# Fitting a minibinder to a Pseudomonas antitoxin domain

A surface that mixes oily side chains with charged ones poses a chemical problem: a binder has to cover the nonpolar patches while leaving the neighboring charges either water or a partner. This site, on a Pseudomonas protein containing an antitoxin Xre/MbcA/ParS-like toxin-binding domain, sets leucines and aromatic rings among arginines and glutamates.

The target sequence: MQIGEREAVILERGKLRLMASGDWLTRDDLYALMTHIADGPTLDIDGMLRDGMLFSIEWEGVHYFPRYAVSATDHSYVESLQMIIRILEPQKSAWGMAFWLGSTDSLLGGRQPKDVLAVDPEAVMEAAKSEICGLMHG

The starting minibinder, 65 residues long: MSEREEMLLSAKRSVLNFKNIYKGGLIEETPEESDEEFLEDLKKAGMSDEDVERVRRFVRRAAAQ

In silico complex, binder last:
């Protein structure tokens, strides 16, 4: 199908470049990153997935998790991510969410949503709502 | 949901993926060339001229983000 061919090429190129970005951790890497805090509670990645606190993308049979779910300063969970997943997940695949979080958004002044999650949760939530609103009200 | 509505929604999702891939700097091609080829593919797949134009308007709105 012609629609599938061009779309598939663009998606494949986008996925390759996204995987090269350094934002995507294996399960073991995520666990090590968050439990590096010696006295912290044991992380439950499966529970976080069930509760919509986390999402994964699948690349070549392996599941990867976003580094920006974890605070760069204290390695705690970035709670605004749960709200973003709730807003986007009804209309976006895991890859679709990954692409938006790594894009640039004019409502964020050209910043990437992944970079705004921790510092301005309200702004990124409004940008996510705008992304979905246009899709639903066409 | 009707087949027409599903096709339209699916096309809009594809447009958003292209936009976000472009805005993320993940590809070098111009979005205009990719968007126009995609719109022609929708026509060839049987989408009405009216619905293709709805997708084209959505492409313009998405590009303005």
């Amino acid at each position: 199908m012609q629609i599938g061919e061009r779309e598939a090429v663009i998606l494949e190129r986008g996925k390759l470049r996204l995987m090269a970005s350094g934002d995507w951790l294996t399960r073991d890497d995520l666990y090590a990153l968050m439990t590096h805090i010696a006295d912290g509670p044991t992380l439950d990645i499966d529970g976080m997935l069930r509760d919509g606190m986390l999402f994964s993308i699948e690349w070549e049979g392996v599941h990867y998790f976003p580094r920006y779910a974890v605070s760069a300063t204290d390695h705690s969970y970035v709670e605004s991510l749960q709200m973003i997943i709730r807003i986007l997940e009804p209309q976006k695949s895991a890859w679709g969410m990954a692409f938006w979080l790594g894009s640039t958004d004019s409502l964020l002044g050209g910043r990437q949503p992944k970079d705004v999650l921790a510092v301005d949760p309200e702004a990124v939530m409004e940008a996510a709502k705008s992304e979905i609103c246009g899709l639903m009200h066409g | 949901m009707s087949e027409r509505e599903e096709m339209l929604l699916s096309a809009k999702r594809s447009v958003l993926n292209f936009k976000n891939i472009y805005k993320g700097g993940l590809i070098e091609e111009t979005p205009e060339e990719s968007d126009e080829e995609f719109l022609e593919d929708l026509k060839k797949a049987g989408m009405s001229d009216e619905d293709v134009e709805r997708v084209r308007r959505f492409v313009r709105r998405a590009a303005a983000q």

At the outset, the binder's first helix lies against the target's Ile10, Phe99, Trp100 and Leu135. The following loop reaches target Arg13 and Arg17, the second helix meets target Arg6, and the third touches the target's C-terminal end. Each candidate is made from the best design so far and compared with it. All the structures and binding outcomes here are computed, not measured.

1. What does Ile21→Met do? It is predicted to bind better, and the swap is kept. In the first helix, isoleucine touches target Ile10, Leu11, Gly14 and Phe99. Methionine holds all but the first, which binder Ile27 now covers. An unbranched, flexible chain may fit this nonpolar patch more comfortably.

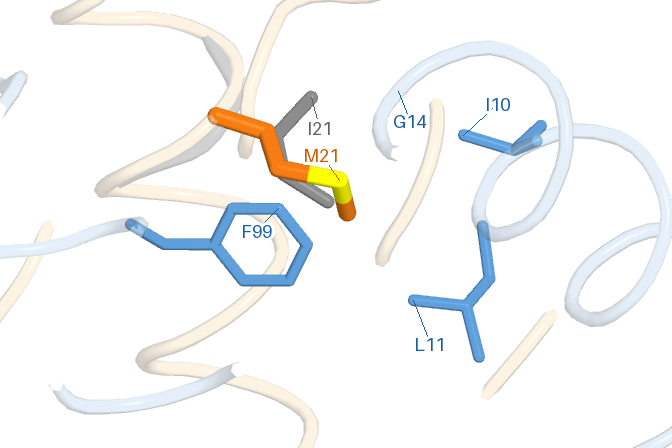
Ile21→Met, with the old side chain gray, the new one orange, and target Ile10, Leu11, Gly14 and Phe99 blue. Only one of the repeated predictions is pictured each time, with dashes for its possible hydrogen bonds; the text counts only contacts that most of the models share.

2. How does Ser10→Asn + Arg13→Gln + Glu29→Asp + Glu37→Asp fare? It scores about level and is set aside. Binder Gln13 still hydrogen-bonds to the backbone of target Gln91, while the shorter acids form salt bridges with target Arg13 and Arg6. Position 10 makes little contact either way.

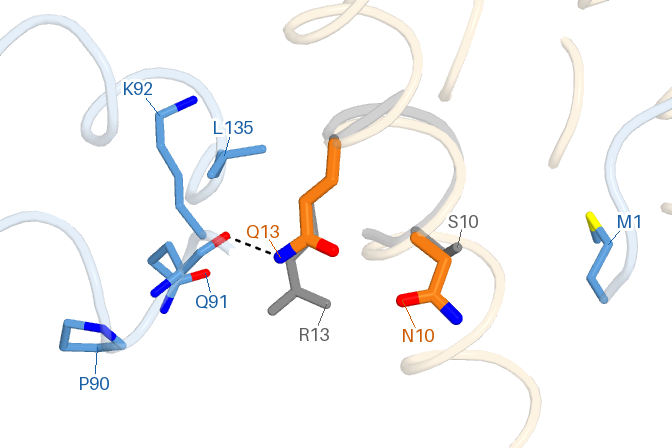
Arg13→Gln and Ser10→Asn with target Met1, Gln91 and Leu135.

3. What comes of Leu9→Arg + Met21→Gln + Phe38→Ile + Gln65→Leu? This candidate scores far below the best design so far. It has no reliable modelled position, so its contacts are unknown. One plausible cause is that polar side chains replace Leu9, which covered target Leu135, and Met21, which met target Leu11 and Phe99.

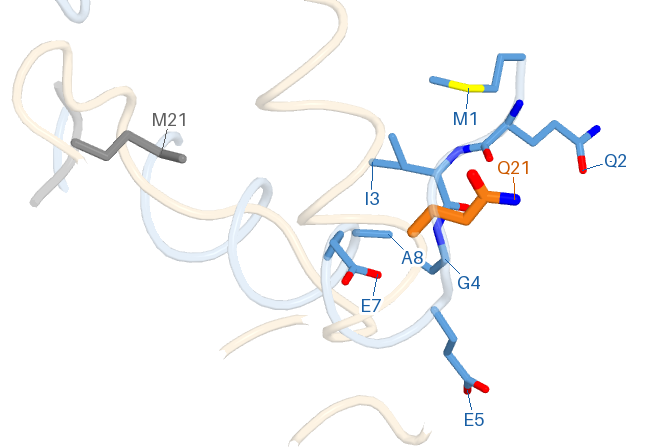
Met21→Gln, laid onto the earlier design's pose, with target Met1 through Glu5, Glu7 and Ala8.

4. Where does Asn20→His + Phe38→Lys land? It scores above the best design so far and replaces it. Like asparagine, His20 sits against target Phe99, Trp100 and Ser103 and hydrogen-bonds to target Glu131, but it brings a ring to those aromatics. Lys38, in the second helix, forms a salt bridge with target Glu7. Either swap could supply the gain, which comes despite lost bonds at binder Lys19 and Lys23.

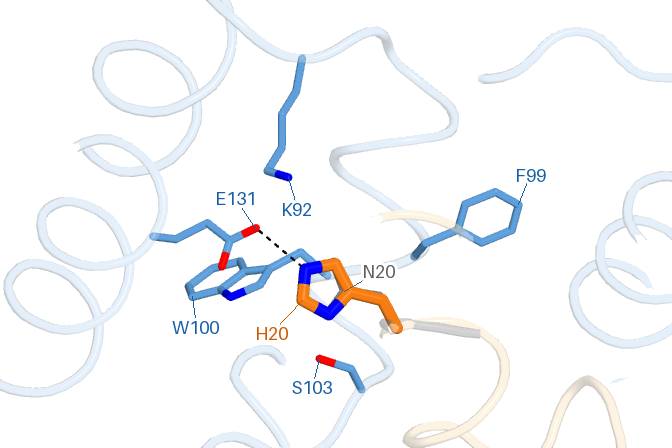
Asn20→His with target Phe99, Trp100, Ser103 and Glu131.

5. What about Arg13→Lys + Asp35→Ser + Lys38→Val + Asp41→Asn? Binding is predicted to be better, and all four carry forward. Lys13 preserves the hydrogen bonds to target Gln91, and position 35 stays off the interface. Val38 touches target Glu7 without the salt bridge, Asn41 removes a negative charge near that glutamate, and binder Lys23 regains its backbone bonds to target Thr104. Reduced repulsion may help, though no swap is isolated.

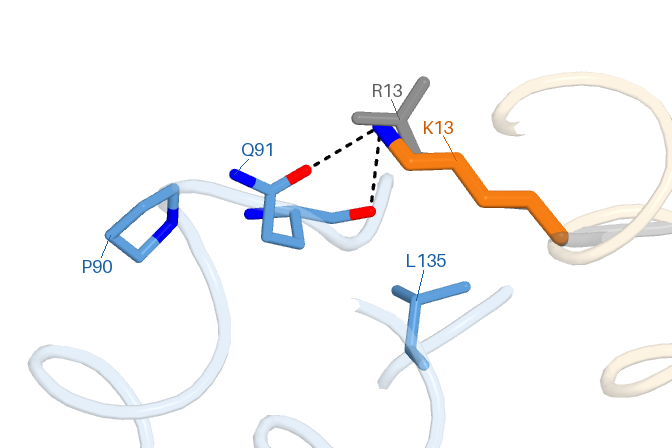
Arg13→Lys with target Pro90, Gln91 and Leu135.

6. How does Arg61→Leu compare? The prediction is essentially unchanged, so arginine stays. Leucine gives up a hydrogen bond from the third helix to the backbone of target Gly138, suggesting that this bond adds little.

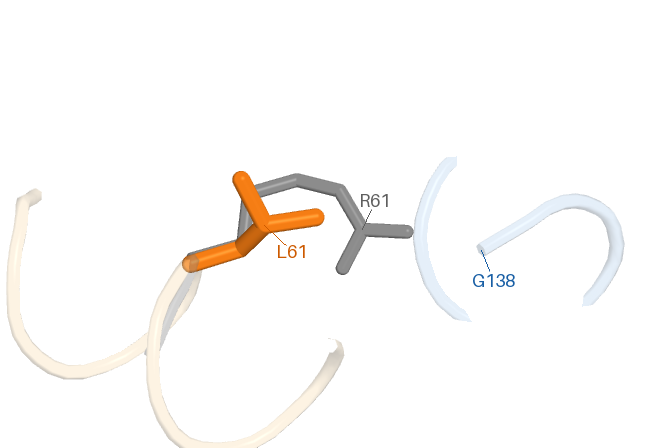
Arg61→Leu with target Gly138.

7. What follows from Met21→Val + Lys23→Ser + Glu37→Tyr + Phe58→Ser? The candidate is predicted to bind worse. Val21 still reaches target Phe99 but loses target Leu11 and Gly14, and Ser58 no longer covers target Leu135. Ser23 and Tyr37 hydrogen-bond to target Thr104 and Arg6 respectively, so lost nonpolar packing is a reasonable suspect.

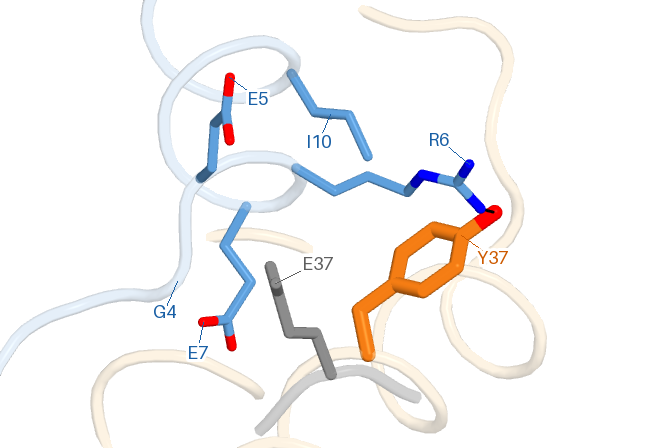
Glu37→Tyr with target Arg6, Glu7 and Ile10.

8. What happens with Val38→Leu? It scores about the same, and valine remains. The longer side chain shifts its packing from target Glu7 to target Gln2 and Ile3, while its backbone bonds to that glutamate, apparently an even trade.

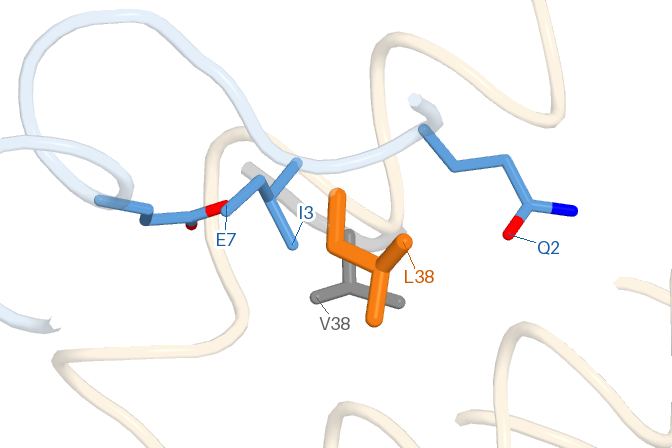
Val38→Leu with target Gln2, Ile3 and Glu7.

9. How does His20→Val + Glu29→Gly + Glu36→Asp + Glu37→Tyr turn out? It scores below the best design so far. Val20 touches the target's aromatics but cannot hydrogen-bond to its Glu131. Positions 29 and 36 lose their salt bridges to target Arg13 and Arg6. These polar losses may add up, even though binder Lys19 now pairs with target Glu131.

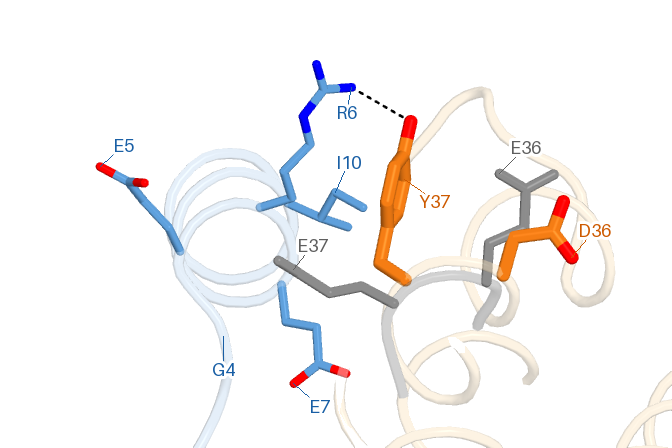
Glu37→Tyr and Glu36→Asp with target Arg6, Glu7 and Ile10.

10. And Gln65→His? Predicted binding holds steady, and the swap is not adopted. The binder's last residue only grazes target Ser106 in either form.

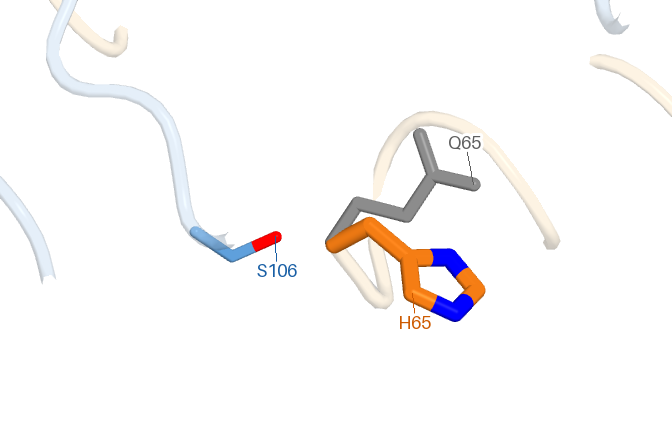
Gln65→His with target Ser106.

11. What does Met7→Glu + Ala11→Leu + Asn17→His + Glu28→Asp bring? It is predicted to bind worse. Leu11 gains packing against target Met1, and His17 adds target Gly96. Positions 7 and 28 lose only glancing contacts, while binder Glu37 loses some of its hold on target Arg6 and Glu7. This mixed picture does not clearly explain the drop.

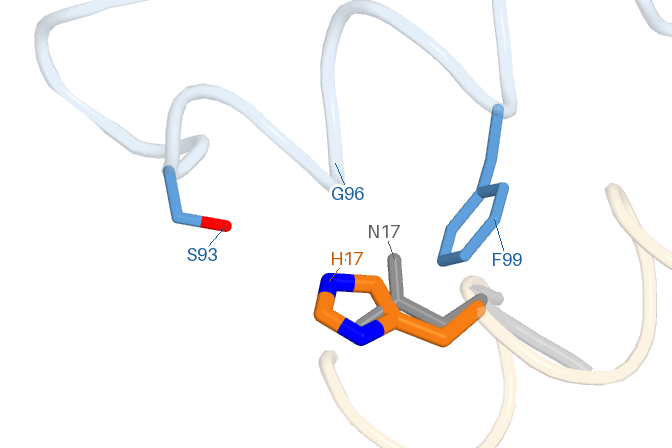
Asn17→His with target Ser93, Gly96 and Phe99.

12. Where does Met21→Ile + Leu26→Thr + Glu37→Tyr + Gln65→His stand? It scores far below the best design so far, with no dependable bound arrangement. It undoes the favorable methionine swap and puts a small polar residue in the loop where Leu26 met target Gly14, Arg17, Leu18 and Phe99. Disturbing neighboring nonpolar contacts together may be the cause.

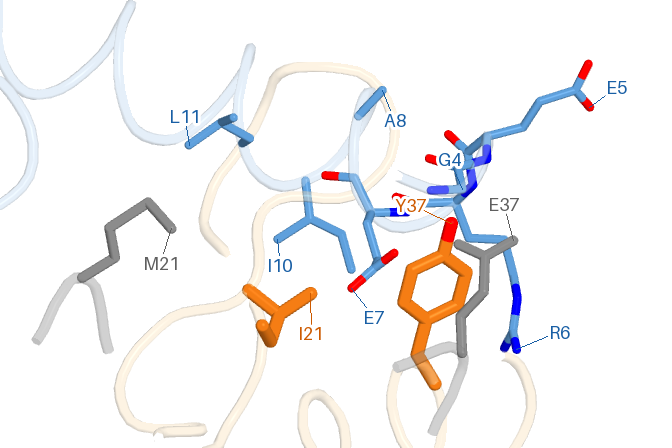
Glu37→Tyr and Met21→Ile, laid onto the earlier design's pose, with target Arg6, Glu7, Ile10 and Leu11.

13. What is the effect of Met7→Asp + Leu26→Pro + Glu28→Asp + Glu29→Asp? Predicted binding is far worse, and the binder cannot be placed with confidence. Proline lacks leucine's reach and restricts the backbone, so it may distort the loop beside target Arg17 and Leu18. Asp29 was tolerated in candidate 2, but the accompanying swaps cannot be ruled out.

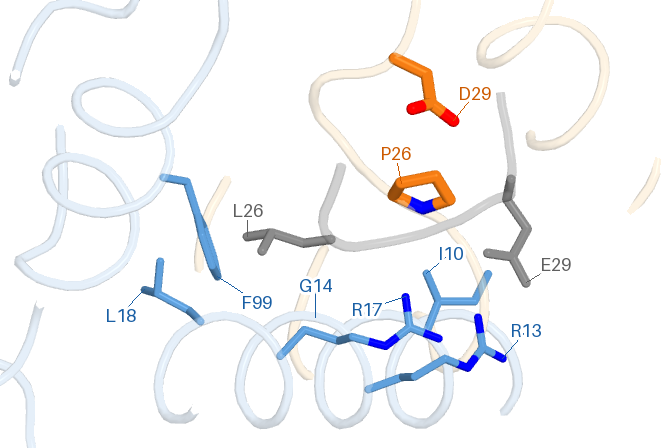
Leu26→Pro and Glu29→Asp, laid onto the earlier design's pose, with target Arg13, Arg17, Leu18 and Phe99.

14. How does Asn17→Trp + Glu37→Leu + Phe58→Tyr + Arg61→Gln perform? The set scores below the best design so far. Trp17 adds contacts with target Leu11, Trp95 and Gly96, and Tyr58 packs as phenylalanine did. However, Leu37 loses hydrogen bonds to the backbone of target Arg6 and Glu7, and Gln61 loses the bond to target Gly138. The cost may lie at position 37, or in accommodating tryptophan's bulk.

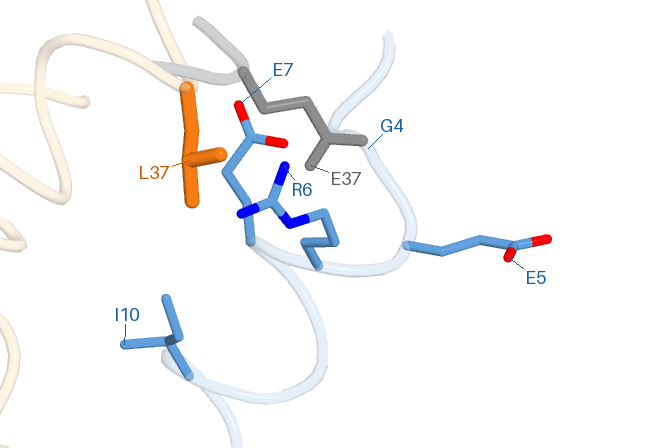
Glu37→Leu with target Gly4, Arg6 and Glu7.

15. What about Leu16→Lys + Leu26→Trp? The pair scores about level and is not kept. Lys16 trades packing against target Leu135 for a salt bridge with target Glu131. Trp26 retains leucine's contacts and adds target Gly102, suggesting room for a larger nonpolar group.

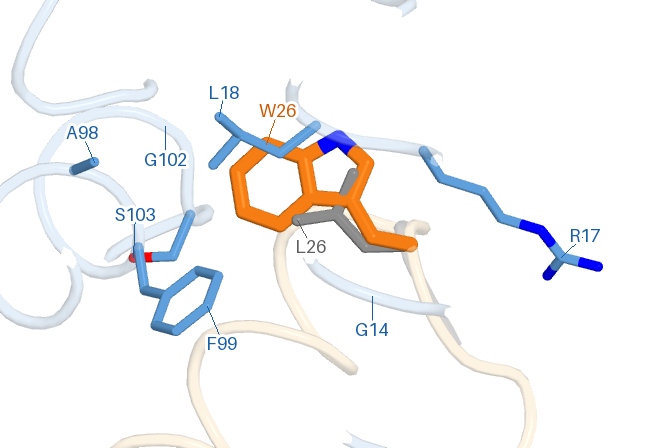
Leu26→Trp with target Gly14, Arg17, Leu18, Phe99 and Gly102.

16. What comes of Leu9→Phe + Gly25→Tyr? It is predicted to bind about as well, so the design stays put. Phe9 extends from target Leu135 to target Gln91 and Met136, and Tyr25 meets target Thr104. Binder Lys13 loses a hydrogen bond, which may offset the extra packing.

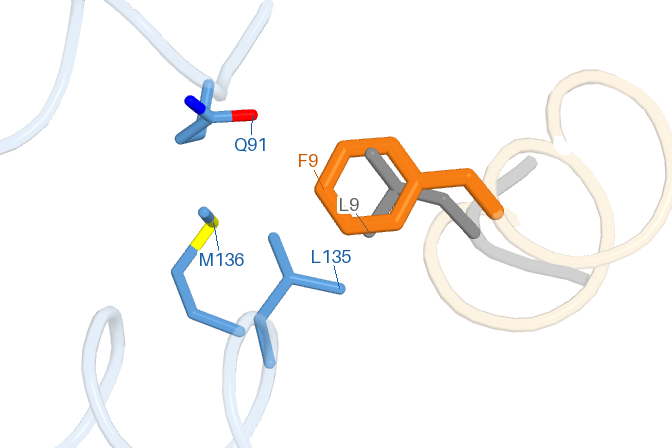
Leu9→Phe with target Gln91, Leu135 and Met136.

17. How does Lys23→Ile fare? It makes no appreciable difference, and lysine is retained. At the end of the first helix, packing against target Ser103 replaces backbone hydrogen bonds to target Thr104, so those bonds appear replaceable.

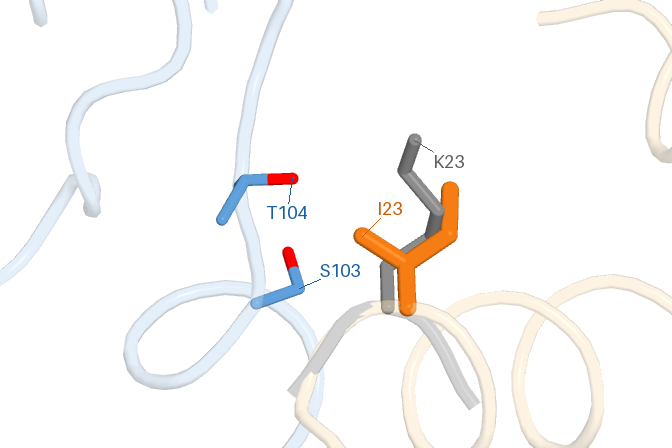
Lys23→Ile with target Ser103 and Thr104.

18. What does Lys13→Leu + Arg61→Leu do? It roughly ties the best design so far, which stands. Hydrogen bonds to target Gln91 and Gly138 disappear, but Leu13 still covers target Leu135, and binder Lys12 gains a bond to that residue's backbone. The lost bonds seem dispensable.

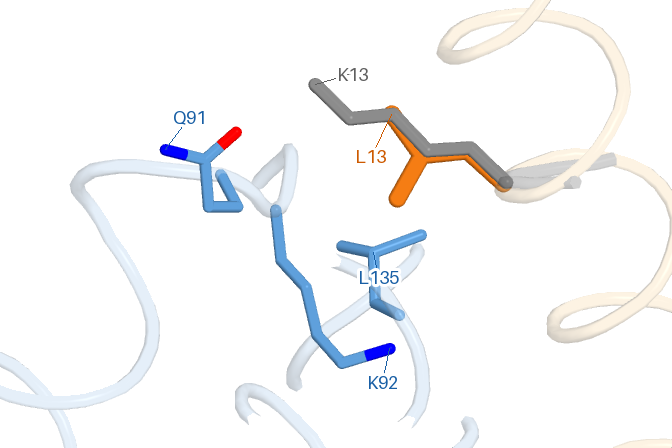
Lys13→Leu with target Gln91, Lys92 and Leu135.

The best design overall is candidate 5, which differs from the start by Arg13→Lys + Asn20→His + Ile21→Met + Asp35→Ser + Phe38→Val + Asp41→Asn. It is predicted to bind far better than the starting design, and its interface is modelled with confidence.

Its sequence: MSEREEMLLSAKKSVLNFKHMYKGGLIEETPEESSEEVLENLKKAGMSDEDVERVRRFVRRAAAQ

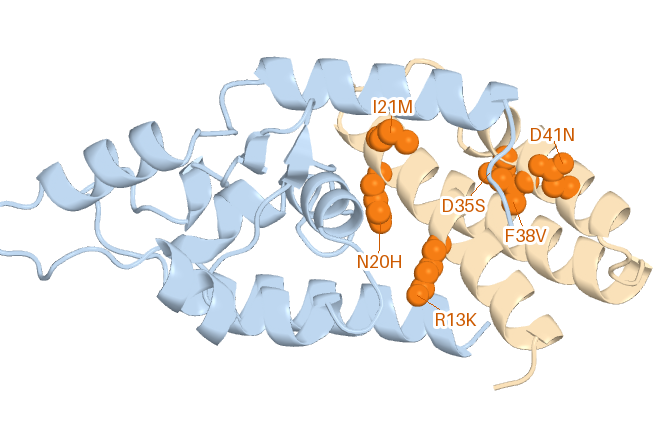
The whole final complex, with the target pale blue, the binder pale orange, and side chains that differ from the start as orange spheres.

For this target, the predictions favor a core of binder positions 20, 21 and 26 gathered around target Phe99. Methionine at 21 has the clearest support, as the only improvement made by a single swap. Position 20 appears to suit histidine, which can both pack against aromatics and hydrogen-bond to target Glu131. Position 26 appears to need a sizeable nonpolar side chain, such as leucine or tryptophan. Nonpolar residues at binder positions 9 and 58 cover a second patch at target Leu135.

Around that core, the favored design places acids at 29 and 36 toward the target's arginines, a hydrogen-bonding glutamate at 37, and a neutral residue at 41 near target Glu7. Binder positions 13, 23, 38, 61 and 65 tolerate some variety. Though the evidence comes from combined swaps, the predictions argue against short or polar side chains at 21, threonine or proline at 26, and stripping away the acids that face the target's arginines. Added bulk that merely touches more of the target brings no dependable predicted gain.